Antibody mutations at the surface of a PepSY domain-containing protein

The most distinctive residue of this site is an arginine on a strand, which the starting antibody meets with both of its chains. The target is a PepSY domain-containing protein from Alphaproteobacteria, possibly just one domain of it, and the binder is an antibody Fv. All structures and effects here are computed predictions, with no experiment to confirm them.

Target: MTRILALALALALPATAFASSDDYGLTTERMTEIRTKLTAEGYEVRKIEMEDGMIEAYVLKDGQRLEIYLDAALNVVRTKVDD

Starting antibody: VH: EVKLEESGGGLVQPGGSMKLSCVASGFSLSLYLMNWVRQSPEKGLDWVAEIGNNLNSYVTHYAESVKGRFTISRDDSKNSVYLQMNNLRPEDTGIYYCTPGNDDFNYWGQGTLVTVSA VL: DVVMTQTPLSLPVSLGDQASISCRSSQSLQDSFGNRNPHWFLQKPGQSPKLLIYKISSRASGVPERFSGSGSGTDFTLKISRVEAEDLGVYFCSQEGWDSTTFGGGTKLEIK

Predicted structure:
Amino acid sequence: MTRILALALALALPATAFASSDDYGLTTERMTEIRTKLTAEGYEVRKIEMEDGMIEAYVLKDGQRLEIYLDAALNVVRTKVDD
Amino acid sequence: EVKLEESGGGLVQPGGSMKLSCVASGFSLSLYLMNWVRQSPEKGLDWVAEIGNNLNSYVTHYAESVKGRFTISRDDSKNSVYLQMNNLRPEDTGIYYCTPGNDDFNYWGQGTLVTVSA
Amino acid sequence: DVVMTQTPLSLPVSLGDQASISCRSSQSLQDSFGNRNPHWFLQKPGQSPKLLIYKISSRASGVPERFSGSGSGTDFTLKISRVEAEDLGVYFCSQEGWDSTTFGGGTKLEIK
Repeated sequence: MTRILALALALALPATAFASSDDYGLTTERMTEIRTKLTAEGYEVRKIEMEDGMIEAYVLKDGQRLEIYLDAALNVVRTKVDD
Repeated sequence: EVKLEESGGGLVQPGGSMKLSCVASGFSLSLYLMNWVRQSPEKGLDWVAEIGNNLNSYVTHYAESVKGRFTISRDDSKNSVYLQMNNLRPEDTGIYYCTPGNDDFNYWGQGTLVTVSA
Repeated sequence: DVVMTQTPLSLPVSLGDQASISCRSSQSLQDSFGNRNPHWFLQKPGQSPKLLIYKISSRASGVPERFSGSGSGTDFTLKISRVEAEDLGVYFCSQEGWDSTTFGGGTKLEIK
């Protein structure tokens, strides 16, 4: 029993189903969904996080540094050039 | 189940060359910029290089200490990242990890040990 | 490049002690990538580094409340209110820029 618990802990610790994702505001599945969408739209995604109830993505496109804000349905709400 | 597996390390003499590989599984490497980070017993963690994905034309950046000697590359069809290291020095000794950048530094492999010694 | 300087290099403690680790940057992190530096990592013996604190003060998933991060400008602190055996290891701070990432030199938290 102890060996099984130790093995399960060692094998399962990084998974979002094992650990709560609420501390970052995003699950691995949701982060992958957002990253896939933005990549398909031509952005190199550097970072995705929740901020103030919105999804915020830091991306590059054509050498330009951008911050993209998305709502919960993944509609772009705002795009800001990061100077 | 995200997994990163580094390989290719070993013992090499100063001035020698070595190529490291990193294979990702559980996620598509093509969605990420990727890094190499090394760790020496005495100096801790030391960022080495990064490579962007296809959408940023695989642009590379290097730490000043390795510029001109190391080349990062990727093959997204093999879900892999590589580090070609030339003209190795004793101070390049360490455990080399590949990682996605940004807040995703929470996904590290076990690393591959590079020892540069006469 | 932004230089991150950690103190102390070694921090001997007894279990149950409060511990405090400092990270100082060579320039203000308020204008850096996303205003979201620094991060803190813990590396336990024989393991890879793991994210502990991100964006100065936000705890990573599964990190106990006894860990807290604070600071602004160039001065940042990681505190452990009551050290447990599982907290032993090497702590690193880091900052992430658009073109590079730099790490502090590490602080080894160890038993007196």

Numbering is sequential along each chain. The arginine is target Arg46, which pairs with heavy-chain Glu50 and lies against heavy-chain Leu33 and light-chain Trp98. Antibody residues carry a chain label below, and the rest belong to the target. Each variant is compared with the reference, meaning the best design so far.

The antibody is changed by heavy-chain S28T, L55P and G101E, and the prediction is a large gain in binding. Heavy-chain Glu101 forms a salt bridge with Arg46, where glycine had no steady contact. Heavy-chain Pro55 keeps leucine's contacts with Thr39, Gly42 and Tyr43 and adds Glu44, while heavy-chain Thr28 makes no lasting contact. The charge pairing is plausible, but the pose shifts and no mutation is isolated. This becomes the reference.

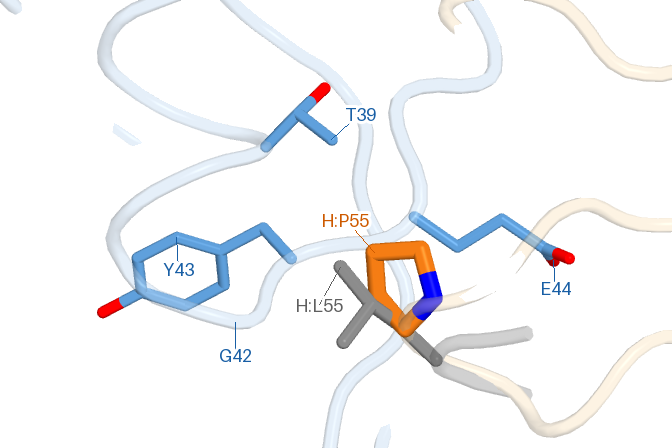
Heavy-chain L55P beside Thr39, Gly42, Tyr43 and Glu44, with the old side chain gray, the new one orange and target residues blue. These views use one predicted model apiece and draw its polar contacts as dashes; the text counts only contacts that most of the models share.

Relative to the reference, the variant with heavy-chain L33D, P55Q and E101D is predicted to bind far worse. No reliable pose emerges, so the new contacts are unknown. The mutations put a charge where leucine lay against Glu44 and Arg46, replace the compact proline and shorten the acid that reached Arg46. Any of these could be costly.

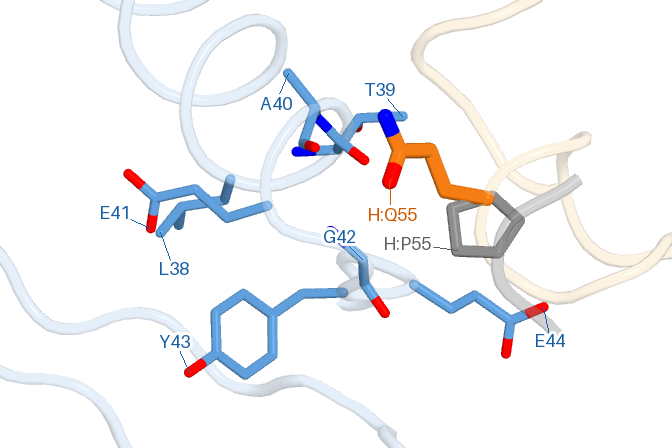
Heavy-chain P55Q laid onto the reference pose, near target residues Leu38 through Glu44.

Heavy-chain G26Y and N53K with light-chain K55I seem to hurt predicted binding badly. Heavy-chain Lys53 still touches Glu44 but brings a positive charge close to Arg35. Light-chain Ile55 rests against Lys47, Glu49 and Tyr58 but cannot keep lysine's salt bridge with Glu49. Heavy-chain position 26 has no steady contact either way, so the charge changes are the likelier causes.

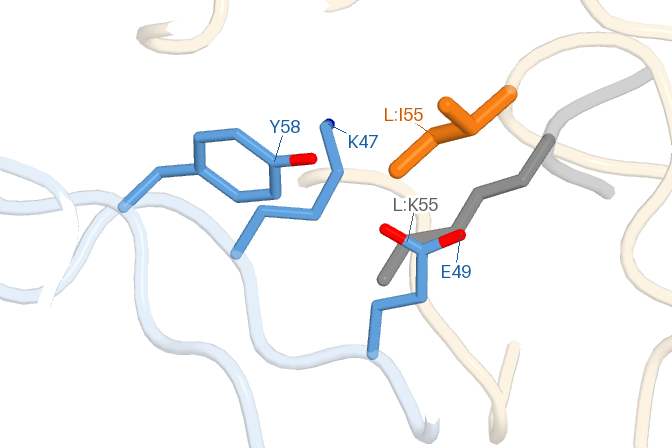
Light-chain K55I with Lys47, Glu49 and Tyr58, the old binder laid onto the new pose.

With heavy-chain P55H and F105L plus light-chain Y54Q, the reference is expected to remain by far the better binder. The variant cannot be placed with confidence. It replaces the proline at Thr39, Gly42 and Tyr43, and also the light-chain tyrosine that lay against Asp23 and Tyr24. The old heavy-chain Phe105 only grazed the target.

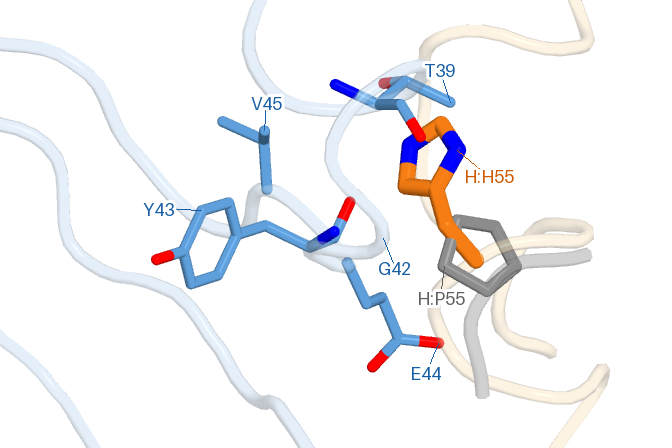
Heavy-chain P55H laid onto the reference pose, near Thr39, Gly42, Tyr43, Glu44 and Val45.

Following heavy-chain N53T, the target is predicted to be bound better. Threonine keeps the backbone hydrogen bond to Glu44 and adds further hydrogen bonding to that residue. The pose shifts too, but a short hydroxyl side chain seems well suited to this glutamate. The mutation is carried forward.

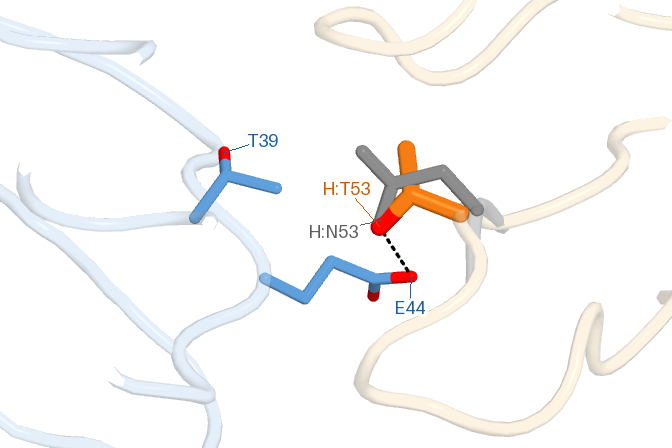
Heavy-chain N53T beside Thr39 and Glu44.

The modelled complex bearing heavy-chain L31P, E101Y and D103T is about as tight as the reference. Heavy-chain Pro31 still lies against Arg35 and Thr39 but loses the backbone hydrogen bond, and heavy-chain Tyr101 gives up the Arg46 salt bridge. In exchange, heavy-chain Thr103 removes a negative charge near Glu49, and heavy-chain Asp104 now pairs with Arg35. Gains and losses may cancel, and the reference stays.

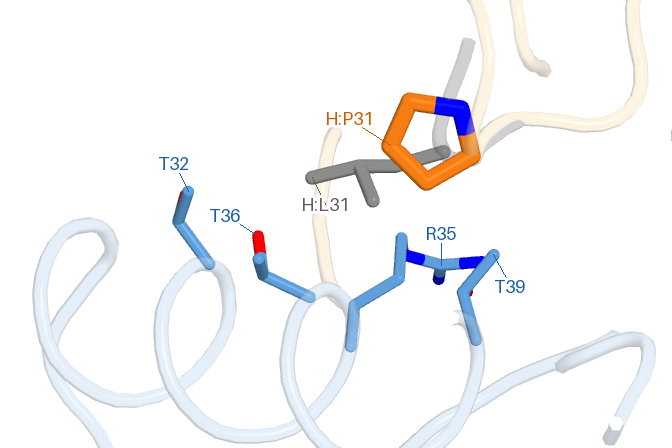
Heavy-chain L31P beside Thr32, Arg35, Thr36 and Thr39.

The antibody is changed by light-chain S32R, with no net effect on predicted binding. Neither serine nor arginine holds a contact with the target. The pose shifts and neighboring light-chain Phe33 leaves Arg46 and Lys47, apparently at little cost. The mutation is not kept at this step.

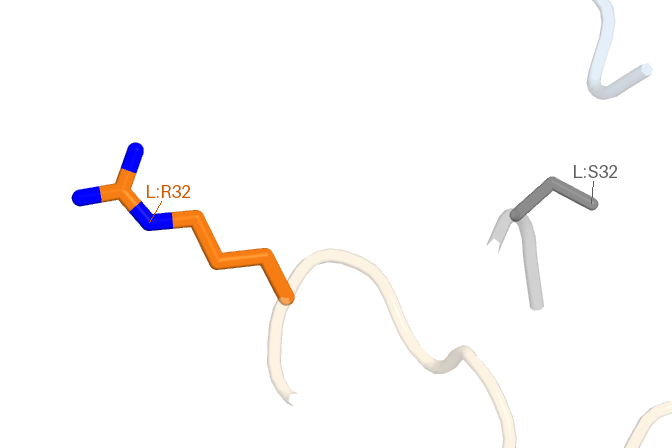
Light-chain S32R, the old binder laid onto the new pose, with no target residue close enough to draw.

Compared with the reference, the heavy-chain L31A variant is predicted to bind worse. Alanine still touches Arg35 but loses both the backbone hydrogen bond to it and the contact with Thr39. New contacts form elsewhere as the pose shifts, yet the methyl group seems too small for this patch of helix.

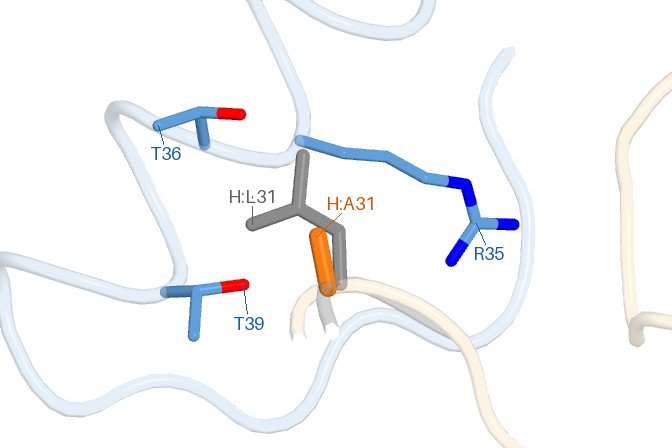
Heavy-chain L31A with Arg35, Thr36 and Thr39, the old binder laid onto the new pose.

Heavy-chain L31Y and D104P with light-chain W98A appear very harmful to predicted binding. The tryptophan lay across Arg46, Tyr58, Val59 and Arg65 and hydrogen bonded to Asp82, whereas alanine offers only a backbone bond to Arg46. Heavy-chain Tyr31 moves its packing from Arg35 to Thr36, and heavy-chain Pro104 touches Met31 instead of Tyr24. The lost ring is a natural suspect, though it is not tested alone.

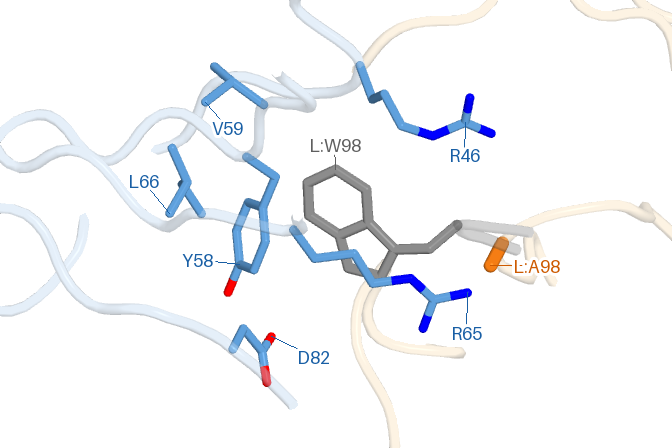
Light-chain W98A with Arg46, Tyr58, Val59, Arg65, Leu66 and Asp82.

If heavy-chain L31F goes in alone, the reference is predicted to be much the better binder. Phenylalanine keeps leucine's contacts and adds Thr36, so local contacts do not explain the drop. The pose shifts and heavy-chain Asp104 leaves Tyr24, which suggests the ring may be too bulky to preserve the fit. The tyrosine in the previous variant could share this problem.

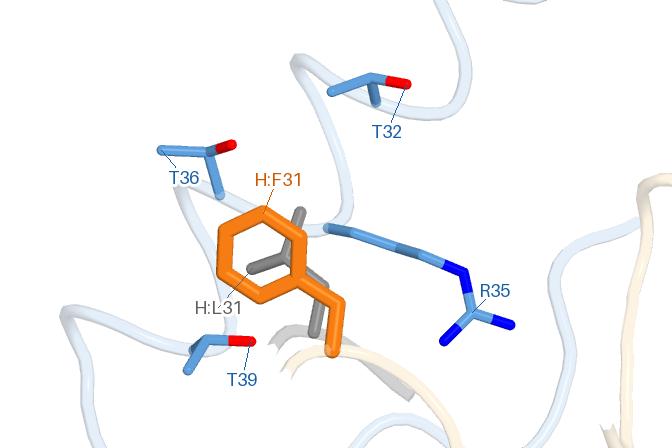
Heavy-chain L31F beside Thr32, Arg35, Thr36 and Thr39.

Following heavy-chain Y32F with light-chain S32R and G34I, the target is expected to be bound better. Heavy-chain Phe32 stays on Arg35 and adds Met31, and light-chain Ile34 settles against Tyr58, which glycine hardly reached. In the shifted pose, heavy-chain Glu101 also gains a backbone hydrogen bond to Arg35. Light-chain Arg32 has no steady contact and was neutral alone, so the added nonpolar packing is the likelier source. All three mutations enter the reference.

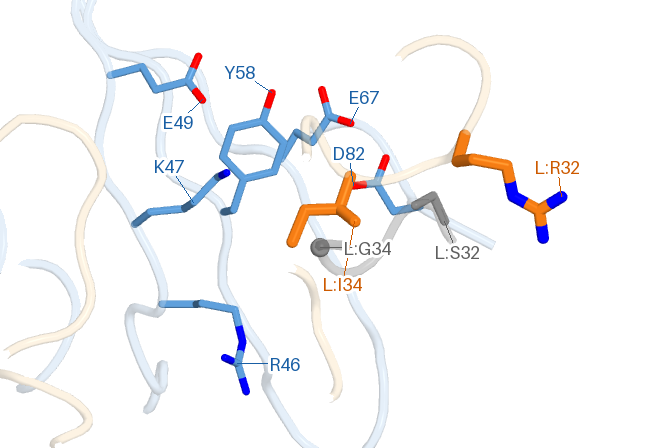
Light-chain G34I and S32R, with Arg46, Lys47, Glu49, Tyr58, Glu67 and Asp82.

The predicted complex with heavy-chain G52N and light-chain I34Y and W98F is far looser. There is no dependable pose to inspect. The mutations add a side chain where glycine skimmed Glu44, enlarge the residue on Tyr58 and shrink the ring over Arg46, and their effects cannot be separated.

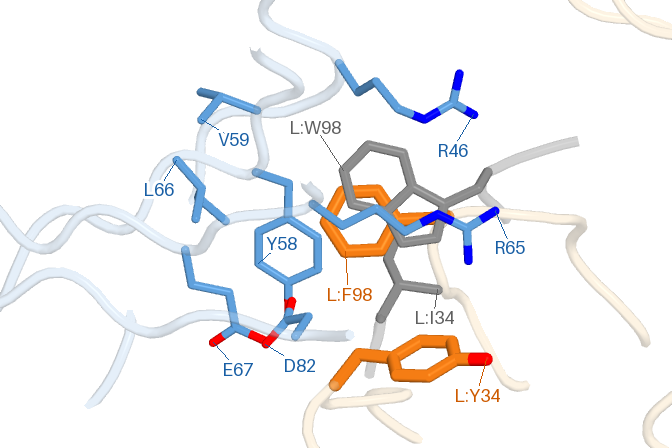
Light-chain W98F and I34Y, with Arg46, Tyr58, Val59, Arg65, Leu66, Glu67 and Asp82.

The antibody is changed by heavy-chain F105M, and computed binding stays about level. In the current reference the phenylalanine rests on Thr28 and Met31, while methionine finds no steady partner. That packing therefore seems dispensable, although the reference is retained.

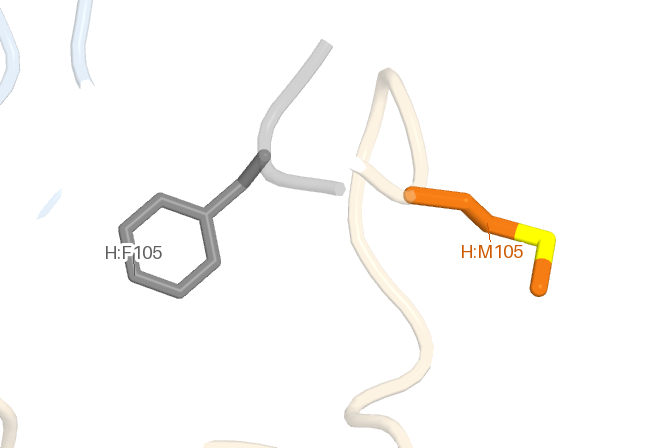
Heavy-chain F105M, the old binder laid onto the new pose, with no target residue close enough to draw.

Against the reference, the variant with light-chain F33K, I34W and E96Q is expected to bind worse. Light-chain Lys33 keeps Asp82 but loses Asp83, and light-chain Gln96 loses a faint touch on Lys47. Light-chain Trp34 spreads over Arg46, Tyr58, Val59, Leu60 and Arg65, much of it surface that light-chain Trp98 already covers. Meanwhile the heavy chain loses contacts with Met31, Thr32 and Arg35, so the larger ring may pull the antibody away from the helix.

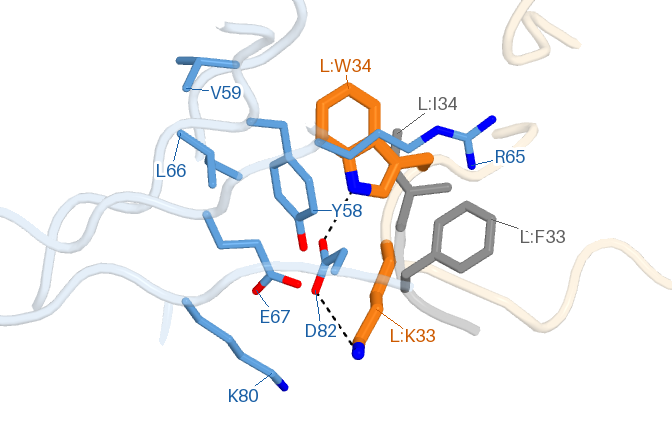
Light-chain I34W and F33K, with Tyr58, Val59, Arg65, Leu66, Glu67, Lys80 and Asp82.

Heavy-chain L33F seems to hurt modelled binding severely. Phenylalanine keeps Glu44 and Arg46 and adds Val45, but heavy-chain Glu101 loses its packing on Arg46 and its backbone bond to Arg35. The ring probably crowds a space that leucine fills without disturbing its neighbors.

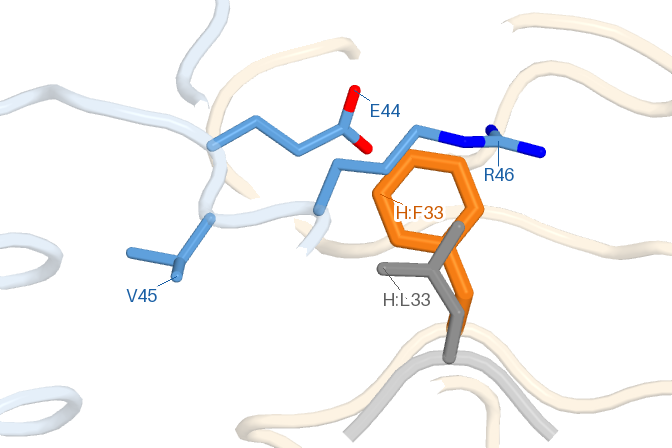
Heavy-chain L33F beside Glu44, Val45 and Arg46.

With heavy-chain P55K and N56K plus light-chain S61D, the reference is predicted to bind far better than the variant. Neither lysine holds a contact, so the proline's packing is lost, along with the asparagine's hydrogen bond to Glu44 and its contact with Leu60. Light-chain position 61 has no steady contact before or after. A nearby glutamate is apparently not enough to make lysines useful here.

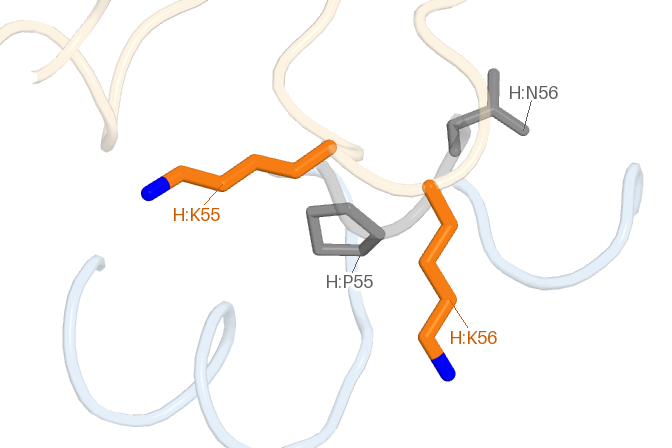
Heavy-chain P55K and N56K, the old binder laid onto the new pose, with no target residue close enough to draw.

Following light-chain S61P, the target is expected to be bound about as well as before. Neither residue makes a steady contact, which fits a position outside the working interface. The reference is unchanged.

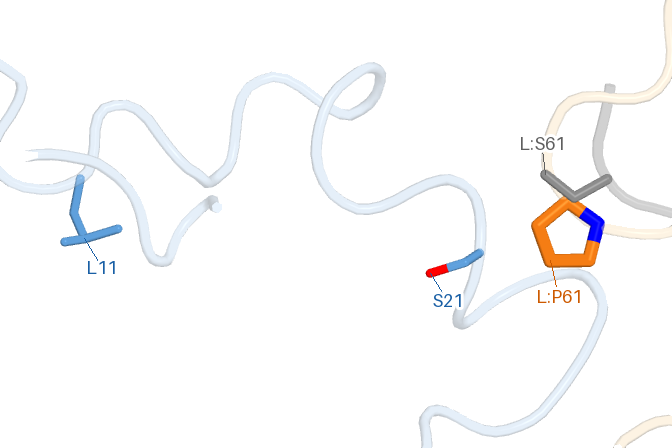
Light-chain S61P with target Leu11 and Ser21.

The best design overall carries heavy-chain S28T, Y32F, N53T, L55P and G101E with light-chain S32R and G34I. It has a confidently modelled interface and is predicted to bind far better than the starting antibody.

Final antibody: VH: EVKLEESGGGLVQPGGSMKLSCVASGFTLSLFLMNWVRQSPEKGLDWVAEIGTNPNSYVTHYAESVKGRFTISRDDSKNSVYLQMNNLRPEDTGIYYCTPENDDFNYWGQGTLVTVSA VL: DVVMTQTPLSLPVSLGDQASISCRSSQSLQDRFINRNPHWFLQKPGQSPKLLIYKISSRASGVPERFSGSGSGTDFTLKISRVEAEDLGVYFCSQEGWDSTTFGGGTKLEIK

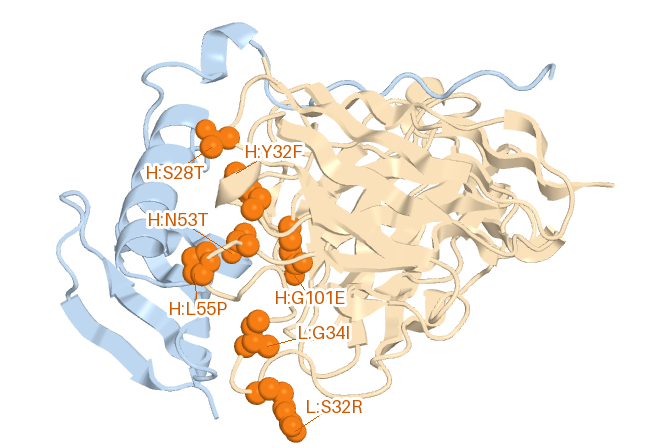
The final complex, with the target pale blue, the antibody pale orange and the side chains that differ from the start as orange spheres.

For this target, the predictions favor surrounding Arg46 with acids at heavy-chain 50 and 101, leucine at heavy-chain 33 and tryptophan at light-chain 98, although one combination lost the heavy-chain 101 salt bridge without net cost. At Glu44 they favor short, neutral hydrogen bonders such as heavy-chain Thr53 and Asn56, with compact heavy-chain Pro55 alongside. The helix around Met31, Arg35 and Thr39 suits a mid-sized nonpolar residue at heavy-chain 31, with phenylalanine at heavy-chain 32. Light-chain Ile34 on Tyr58 and light-chain Lys55 by Glu49 complete the favored arrangement, while heavy-chain 105 and light-chain 32 and 61 tolerate the single mutations tried.

The clearest things to avoid are phenylalanine at heavy-chain 31 or 33 and alanine at heavy-chain 31. Lysines at heavy-chain 53, 55 and 56, large rings at light-chain 34 and replacements for light-chain Trp98 are also disfavored, though only in combinations. Here, a larger side chain that touches more of the target often comes with weaker predicted binding, probably because it disturbs contacts elsewhere.